# Side-chain changes in a minibinder for a PEBP family protein

The target belongs to the phosphatidylethanolamine-binding protein (PEBP) family, and the binder is a 65-residue minibinder.

Target sequence: MSLDRPEHPDPYSLLPQVPSLQVTSESFSDGDALPDAQVFDDWGMTGGNTSPQLSWSGAPEGTTSYIVTCFDPDAPTPSGWWHWLLVGLPADTTSLPAGAGSGTDLPEGAFQVRNDFGNKRYDGAAPPAGDGPHRYMFAVQAIGGEPLGLDDSASAAATMGTAVGQILARGVITATFEVPAS

Starting binder: LSEEFFEANEPEVEYFRAWYRLLERRNGARPFSENALKMMKISAKQALGVDTEEEFQQLLERLKQ

The target's site consists mostly of loops. It offers a proline-rich stretch (Pro76, Thr77, Pro78), further nonpolar surface at Trp43, Trp81 and Pro128, and charged groups including Arg5 and Asp131. The binder meets it with two helices and their connecting loop.

Each variant is made from the best design so far and compared with it. All structures and binding effects described here are predicted by computation, and none is measured in a laboratory.

## Y15I

What happens when isoleucine replaces Tyr15 in the binder's first helix?

Prediction: The change is computed to be unfavorable and is not kept. Both residues touch target Pro78, but a flat ring may suit proline better than a branched side chain does.

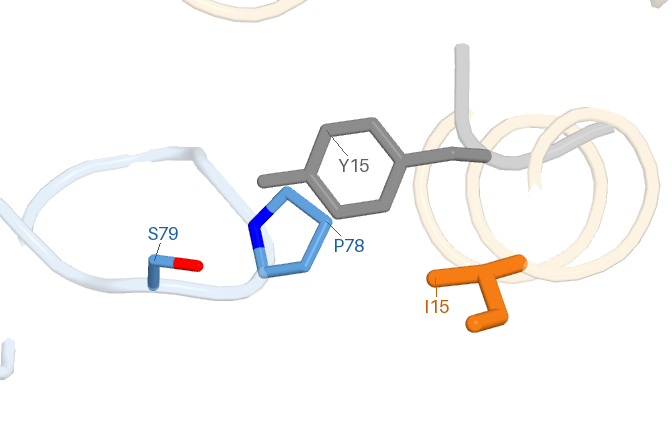
Y15I beside target Pro78 and Ser79, with the old side chain gray, the new one orange and target residues blue. Throughout, dashed lines are the polar contacts of just the one model drawn; a bond that most other predictions lack is treated as absent in the text.

## N35D+K38M

How does the second helix fare with aspartate at 35 and methionine at 38?

Prediction: This pair is computed to be strongly unfavorable. Binder Asn35 originally hydrogen-bonds to the backbone of target Trp43 and Ala126, while binder Lys38 lies against that tryptophan. The variant has no reliable bound arrangement. Aspartate cannot donate hydrogen bonds as asparagine does, which may matter, though either change could be responsible.

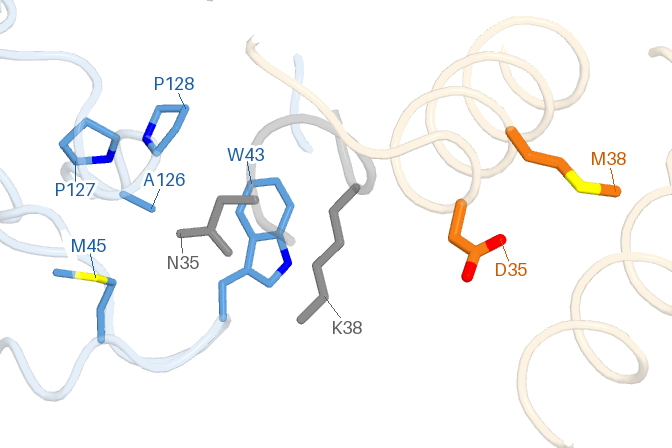
N35D+K38M laid onto the earlier design's pose, near target Trp43, Ala126 and Pro128.

## R26M

What does methionine do in place of the first helix's Arg26?

Prediction: The computed effect is unfavorable. Although close to the target's positive Arg5, the arginine forms a salt bridge with target Asp131 and a hydrogen bond to the Asp74 backbone. Methionine still touches target Arg5 and Pro76 but loses those polar links, a likely cost. Binder Ala36 also loses its packing against target Pro128.

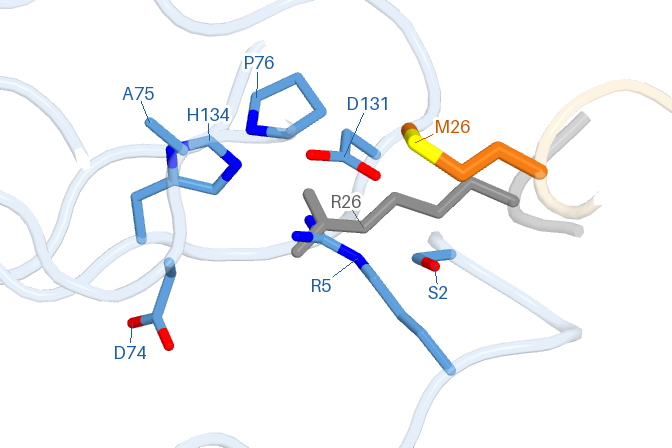
R26M among target Arg5, Asp74, Pro76 and Asp131.

## R25M+K38L

What if a positive residue on each helix becomes nonpolar?

Prediction: Together, the changes are computed to be highly unfavorable. Binder Arg25 has no consistent target partner, whereas Lys38 rests on target Trp43. The variant cannot be placed with confidence. Both variants that remove the charge at 38 fare badly, but neither isolates that change.

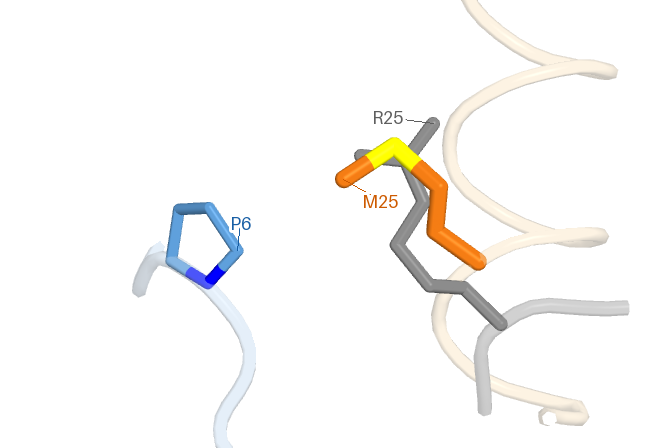
R25M laid onto the earlier design's pose, near target Pro6.

## W19F+R26I

How do phenylalanine at 19 and isoleucine at 26 suit the first helix?

Prediction: The variant is computed to be unfavorable by a wide margin. Its placement is uncertain, and the new side chains cannot reproduce Trp19's hydrogen bond to the target Pro76 backbone or Arg26's salt bridge to target Asp131. Each change's share of the cost is unknown.

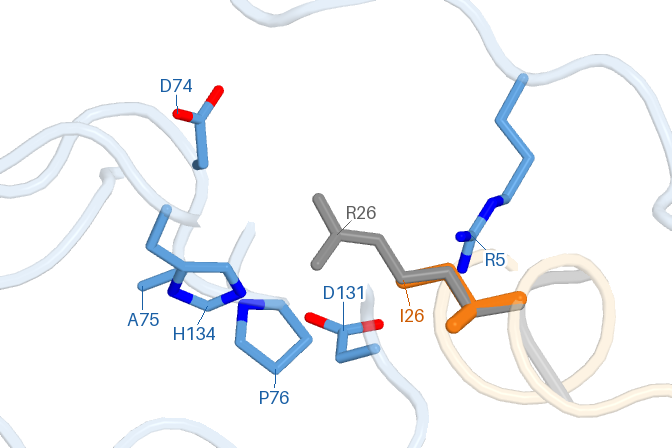
R26I laid onto the earlier design's pose, with target Asp74, Pro76 and Asp131.

## A36Y

What follows when Ala36 in the second helix becomes tyrosine?

Prediction: A strongly unfavorable effect is computed. The alanine sits against target Pro128, and with tyrosine no dependable complex emerges. There is probably too little room for the ring.

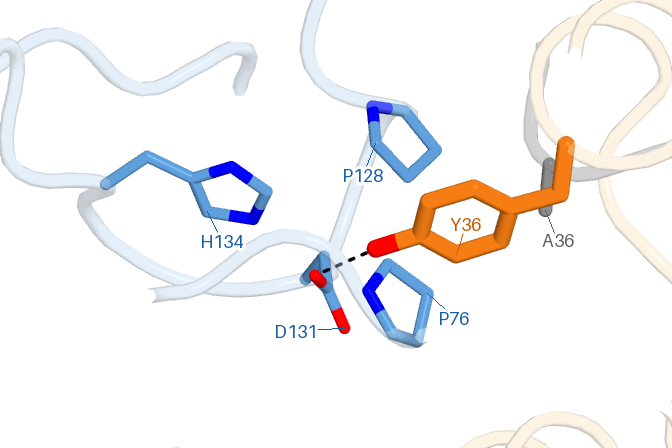
A36Y near target Pro76, Pro128, Asp131 and His134.

## Y15H

How does histidine compare with tyrosine at binder position 15?

Prediction: The swap is computed to be roughly neutral, so Tyr15 stays. Histidine keeps the contact with target Pro78, although binder Asn35 loses its hydrogen bond to the target Trp43 backbone. Alongside Y15I, this suggests that a flat ring is the useful feature.

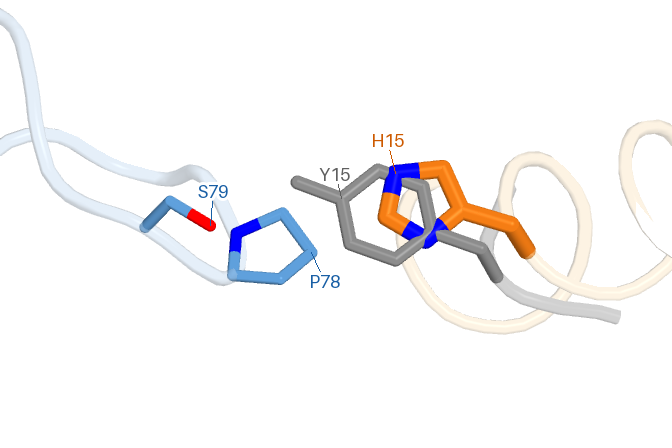
Y15H beside target Pro78 and Ser79.

## W19N+I42Y

What if binder position 19 shrinks while 42 grows?

Prediction: This combination is computed to be very unfavorable. Beforehand, Trp19 covers target Thr77 and Pro78, and Ile42 meets target Trp43 and Trp81. The variant's binding geometry is unresolved. Lost nonpolar surface at 19 and crowding at 42 are both plausible causes.

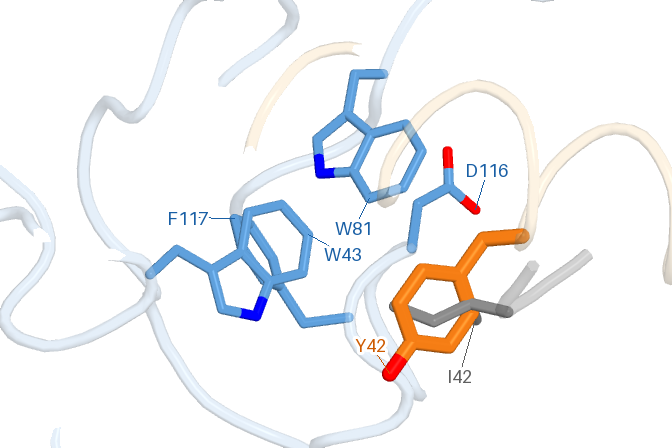
I42Y with target Trp43, Trp81, Asp116 and Phe117.

## K38R

Does it matter which positive residue occupies binder position 38?

Prediction: Arginine is computed to be favorable, and this variant replaces the start as the best design so far. Both side chains lie against target Trp43, so the contacts alone do not explain the gain. Arginine's flat, charged end may stack better on the aromatic ring.

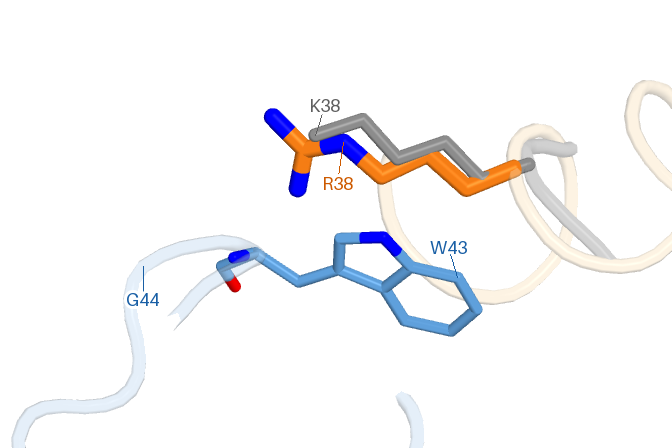
K38R beside target Trp43 and Gly44.

## R26A+R30S

What comes of shortening the binder's Arg26 and the loop's Arg30?

Prediction: The pair is computed to be unfavorable and is set aside. Arg26's links to target Asp74 and Asp131 disappear, as does Arg30's hydrogen bond to the target Gly130 backbone. The replacements only graze the target's N-terminal residues, probably too little to compensate.

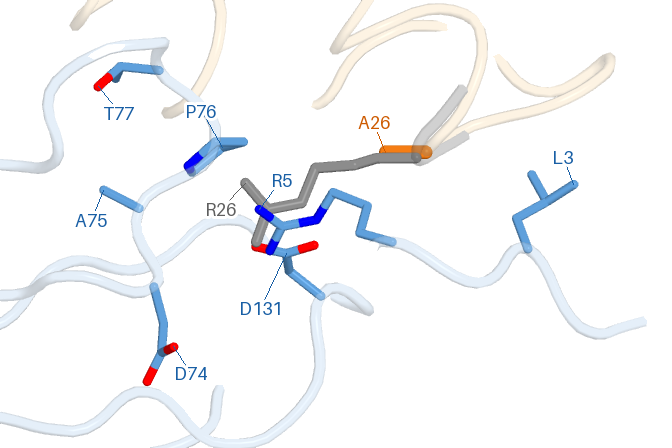
R26A with target Leu3, Arg5, Asp74 and Asp131.

## M39V

How does valine fare in place of the second helix's Met39?

Prediction: It is computed to be strongly unfavorable. Methionine reaches target Trp43, Pro76 and Trp81, joining separate parts of the site, while the valine variant has no trustworthy placement. Valine is probably too short for this role, and it is also less suited to helices.

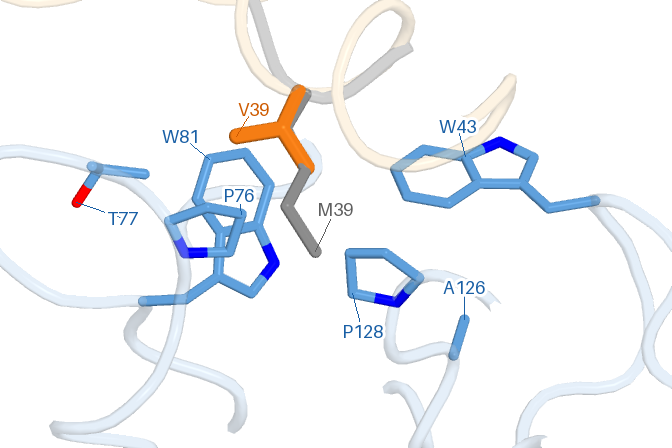
M39V among target Trp43, Pro76 and Trp81.

## N27Y+S33P

What do tyrosine in the first helix and proline in the loop do together?

Prediction: The combination is computed to be favorable and joins K38R in the best design so far. Asn27 has no lasting target contact, but Tyr27 lies against target Pro76 and Asp131 and hydrogen-bonds to the latter. Pro33 keeps serine's contact with target Pro128 and may stiffen the loop.

Binder Asn35 now also touches target Pro128, and binder Met39 extends its contacts to target Ala75 and Thr77. The fit appears closer, though neither change can be credited alone.

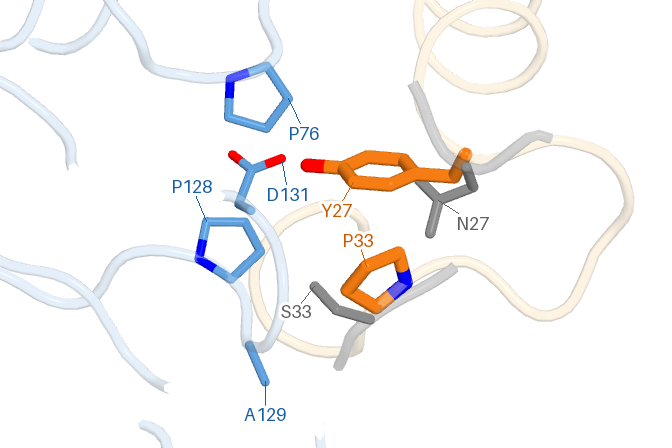
N27Y+S33P with target Pro76, Pro128 and Asp131.

## Y27N+A36M

What if binder position 27 returns to asparagine while 36 becomes methionine?

Prediction: The computed result is highly unfavorable. The tyrosine that meets target Pro76 and Asp131 is gone, and a long side chain replaces an alanine that only brushes target Pro76 and Pro128. No convincing bound structure results. Crowding at 36 would agree with A36Y, but losing Tyr27 may also contribute.

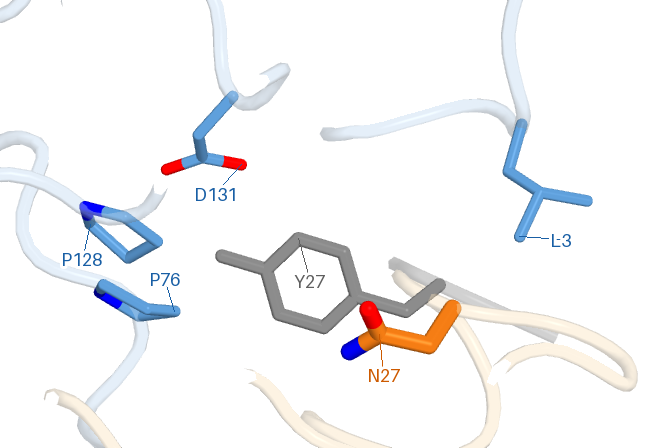
Y27N near target Pro76, Pro128 and Asp131.

## M39V with Tyr27 and Pro33 present

Does valine at binder position 39 behave differently in this setting?

Prediction: Again the change is computed to be strongly unfavorable. Met39 here spans target Trp43, Ala75, Pro76, Thr77 and Trp81, and with valine the binder's position becomes uncertain. The gains nearby apparently cannot replace methionine's reach.

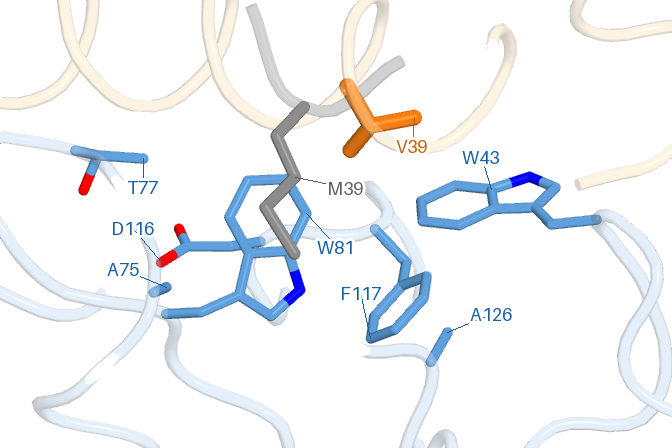
M39V among target Trp43, Ala75, Thr77 and Trp81.

## W19F+I42A

How does the binder respond to a smaller nonpolar residue on each helix?

Prediction: These changes are computed to be favorable, and both enter the best design so far. Phe19 gives up the hydrogen bond to the target Pro76 backbone but still covers Thr77 and Pro78. Ile42 at this stage touches target Trp43 and Phe117, whereas Ala42 touches Trp43 and Trp81.

Binder Gln46 gains a hydrogen bond to the target Asp116 backbone and contact with target Gly118. Alanine may let the second helix settle closer, although its effect is not separated from that of Phe19.

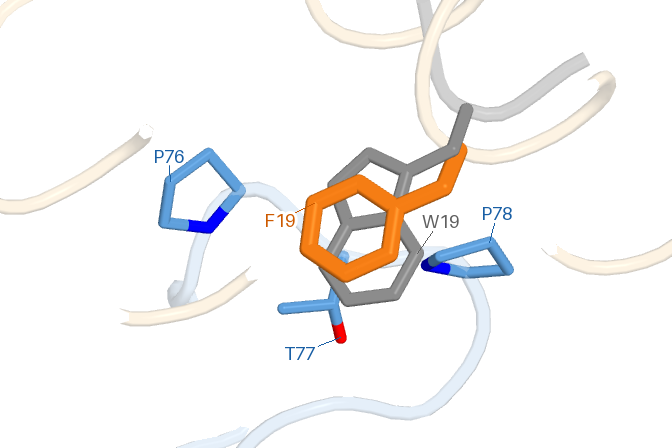
W19F beside target Pro76, Thr77 and Pro78.

## M39F

What does an aromatic ring do at binder position 39?

Prediction: Phenylalanine is computed to be unfavorable, so methionine stays. The ring keeps methionine's partners and adds target Pro128, but binder Tyr15 loses a hydrogen bond to target Ser79. A rigid ring may shift the binder where a flexible chain adapts.

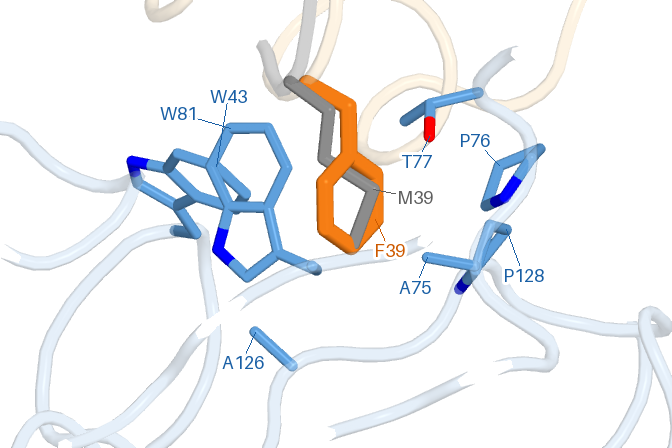
M39F among target Trp43, Pro76, Trp81 and Pro128.

## L22W+R38K

What happens with tryptophan at 22 in the first helix and lysine back at 38?

Prediction: An unfavorable effect is computed, and neither change is kept. Trp22 retains leucine's contacts with target Pro76, Thr77 and Pro78 and adds a hydrogen bond to the Thr77 backbone, while binder Ala36 gains packing against target Pro76. Lys38 still touches target Trp43 but lacks the backbone hydrogen bond that Arg38 makes in this design. A cost at 38 would fit the K38R result, leaving Trp22's own effect unknown.

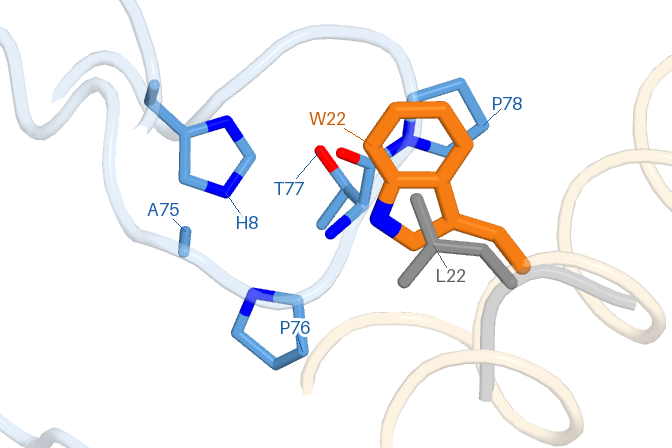
L22W near target Pro76, Thr77 and Pro78.

## The resulting design

The best design overall carries W19F+N27Y+S33P+K38R+I42A. It is computed to be far more favorable than the start, with a confidently predicted interface.

Final binder: LSEEFFEANEPEVEYFRAFYRLLERRYGARPFPENALRMMKASAKQALGVDTEEEFQQLLERLKQ

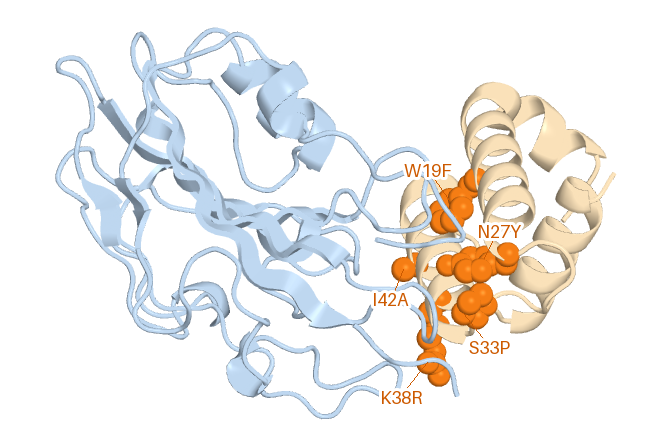
The final complex, with the target pale blue, the binder pale orange and side chains that differ from the start as orange spheres.

## What this target wants from a binder

Along the target's Pro76 to Pro78 stretch, the predictions favor rings and nonpolar side chains, supplied by binder Tyr15, Phe19, Leu22 and Leu23. Histidine does about as well at 15. Beside them, the preferred residue at 26 is arginine, which reaches target Asp131 and the Asp74 backbone. Binder Tyr27 and Pro33 are favored as a pair, meeting target Asp131 and Pro128 respectively.

Around the target's Trp43 and Trp81, the predictions favor arginine at binder position 38, a long, flexible methionine at 39, and a small alanine at 42 when paired with Phe19. Binder Asn35 and Gln46 provide amide hydrogen bonds to the target backbone.

The predictions argue against isoleucine at 15, removing Arg26, adding bulk at 36, and valine or phenylalanine at 39. Aspartate at 35, nonpolar residues at 38, asparagine at 19 and tyrosine at 42 also warrant caution, though they appear only in paired changes. Extra contacts alone do not ensure better predicted binding, since a gain at one position can come with a loss elsewhere.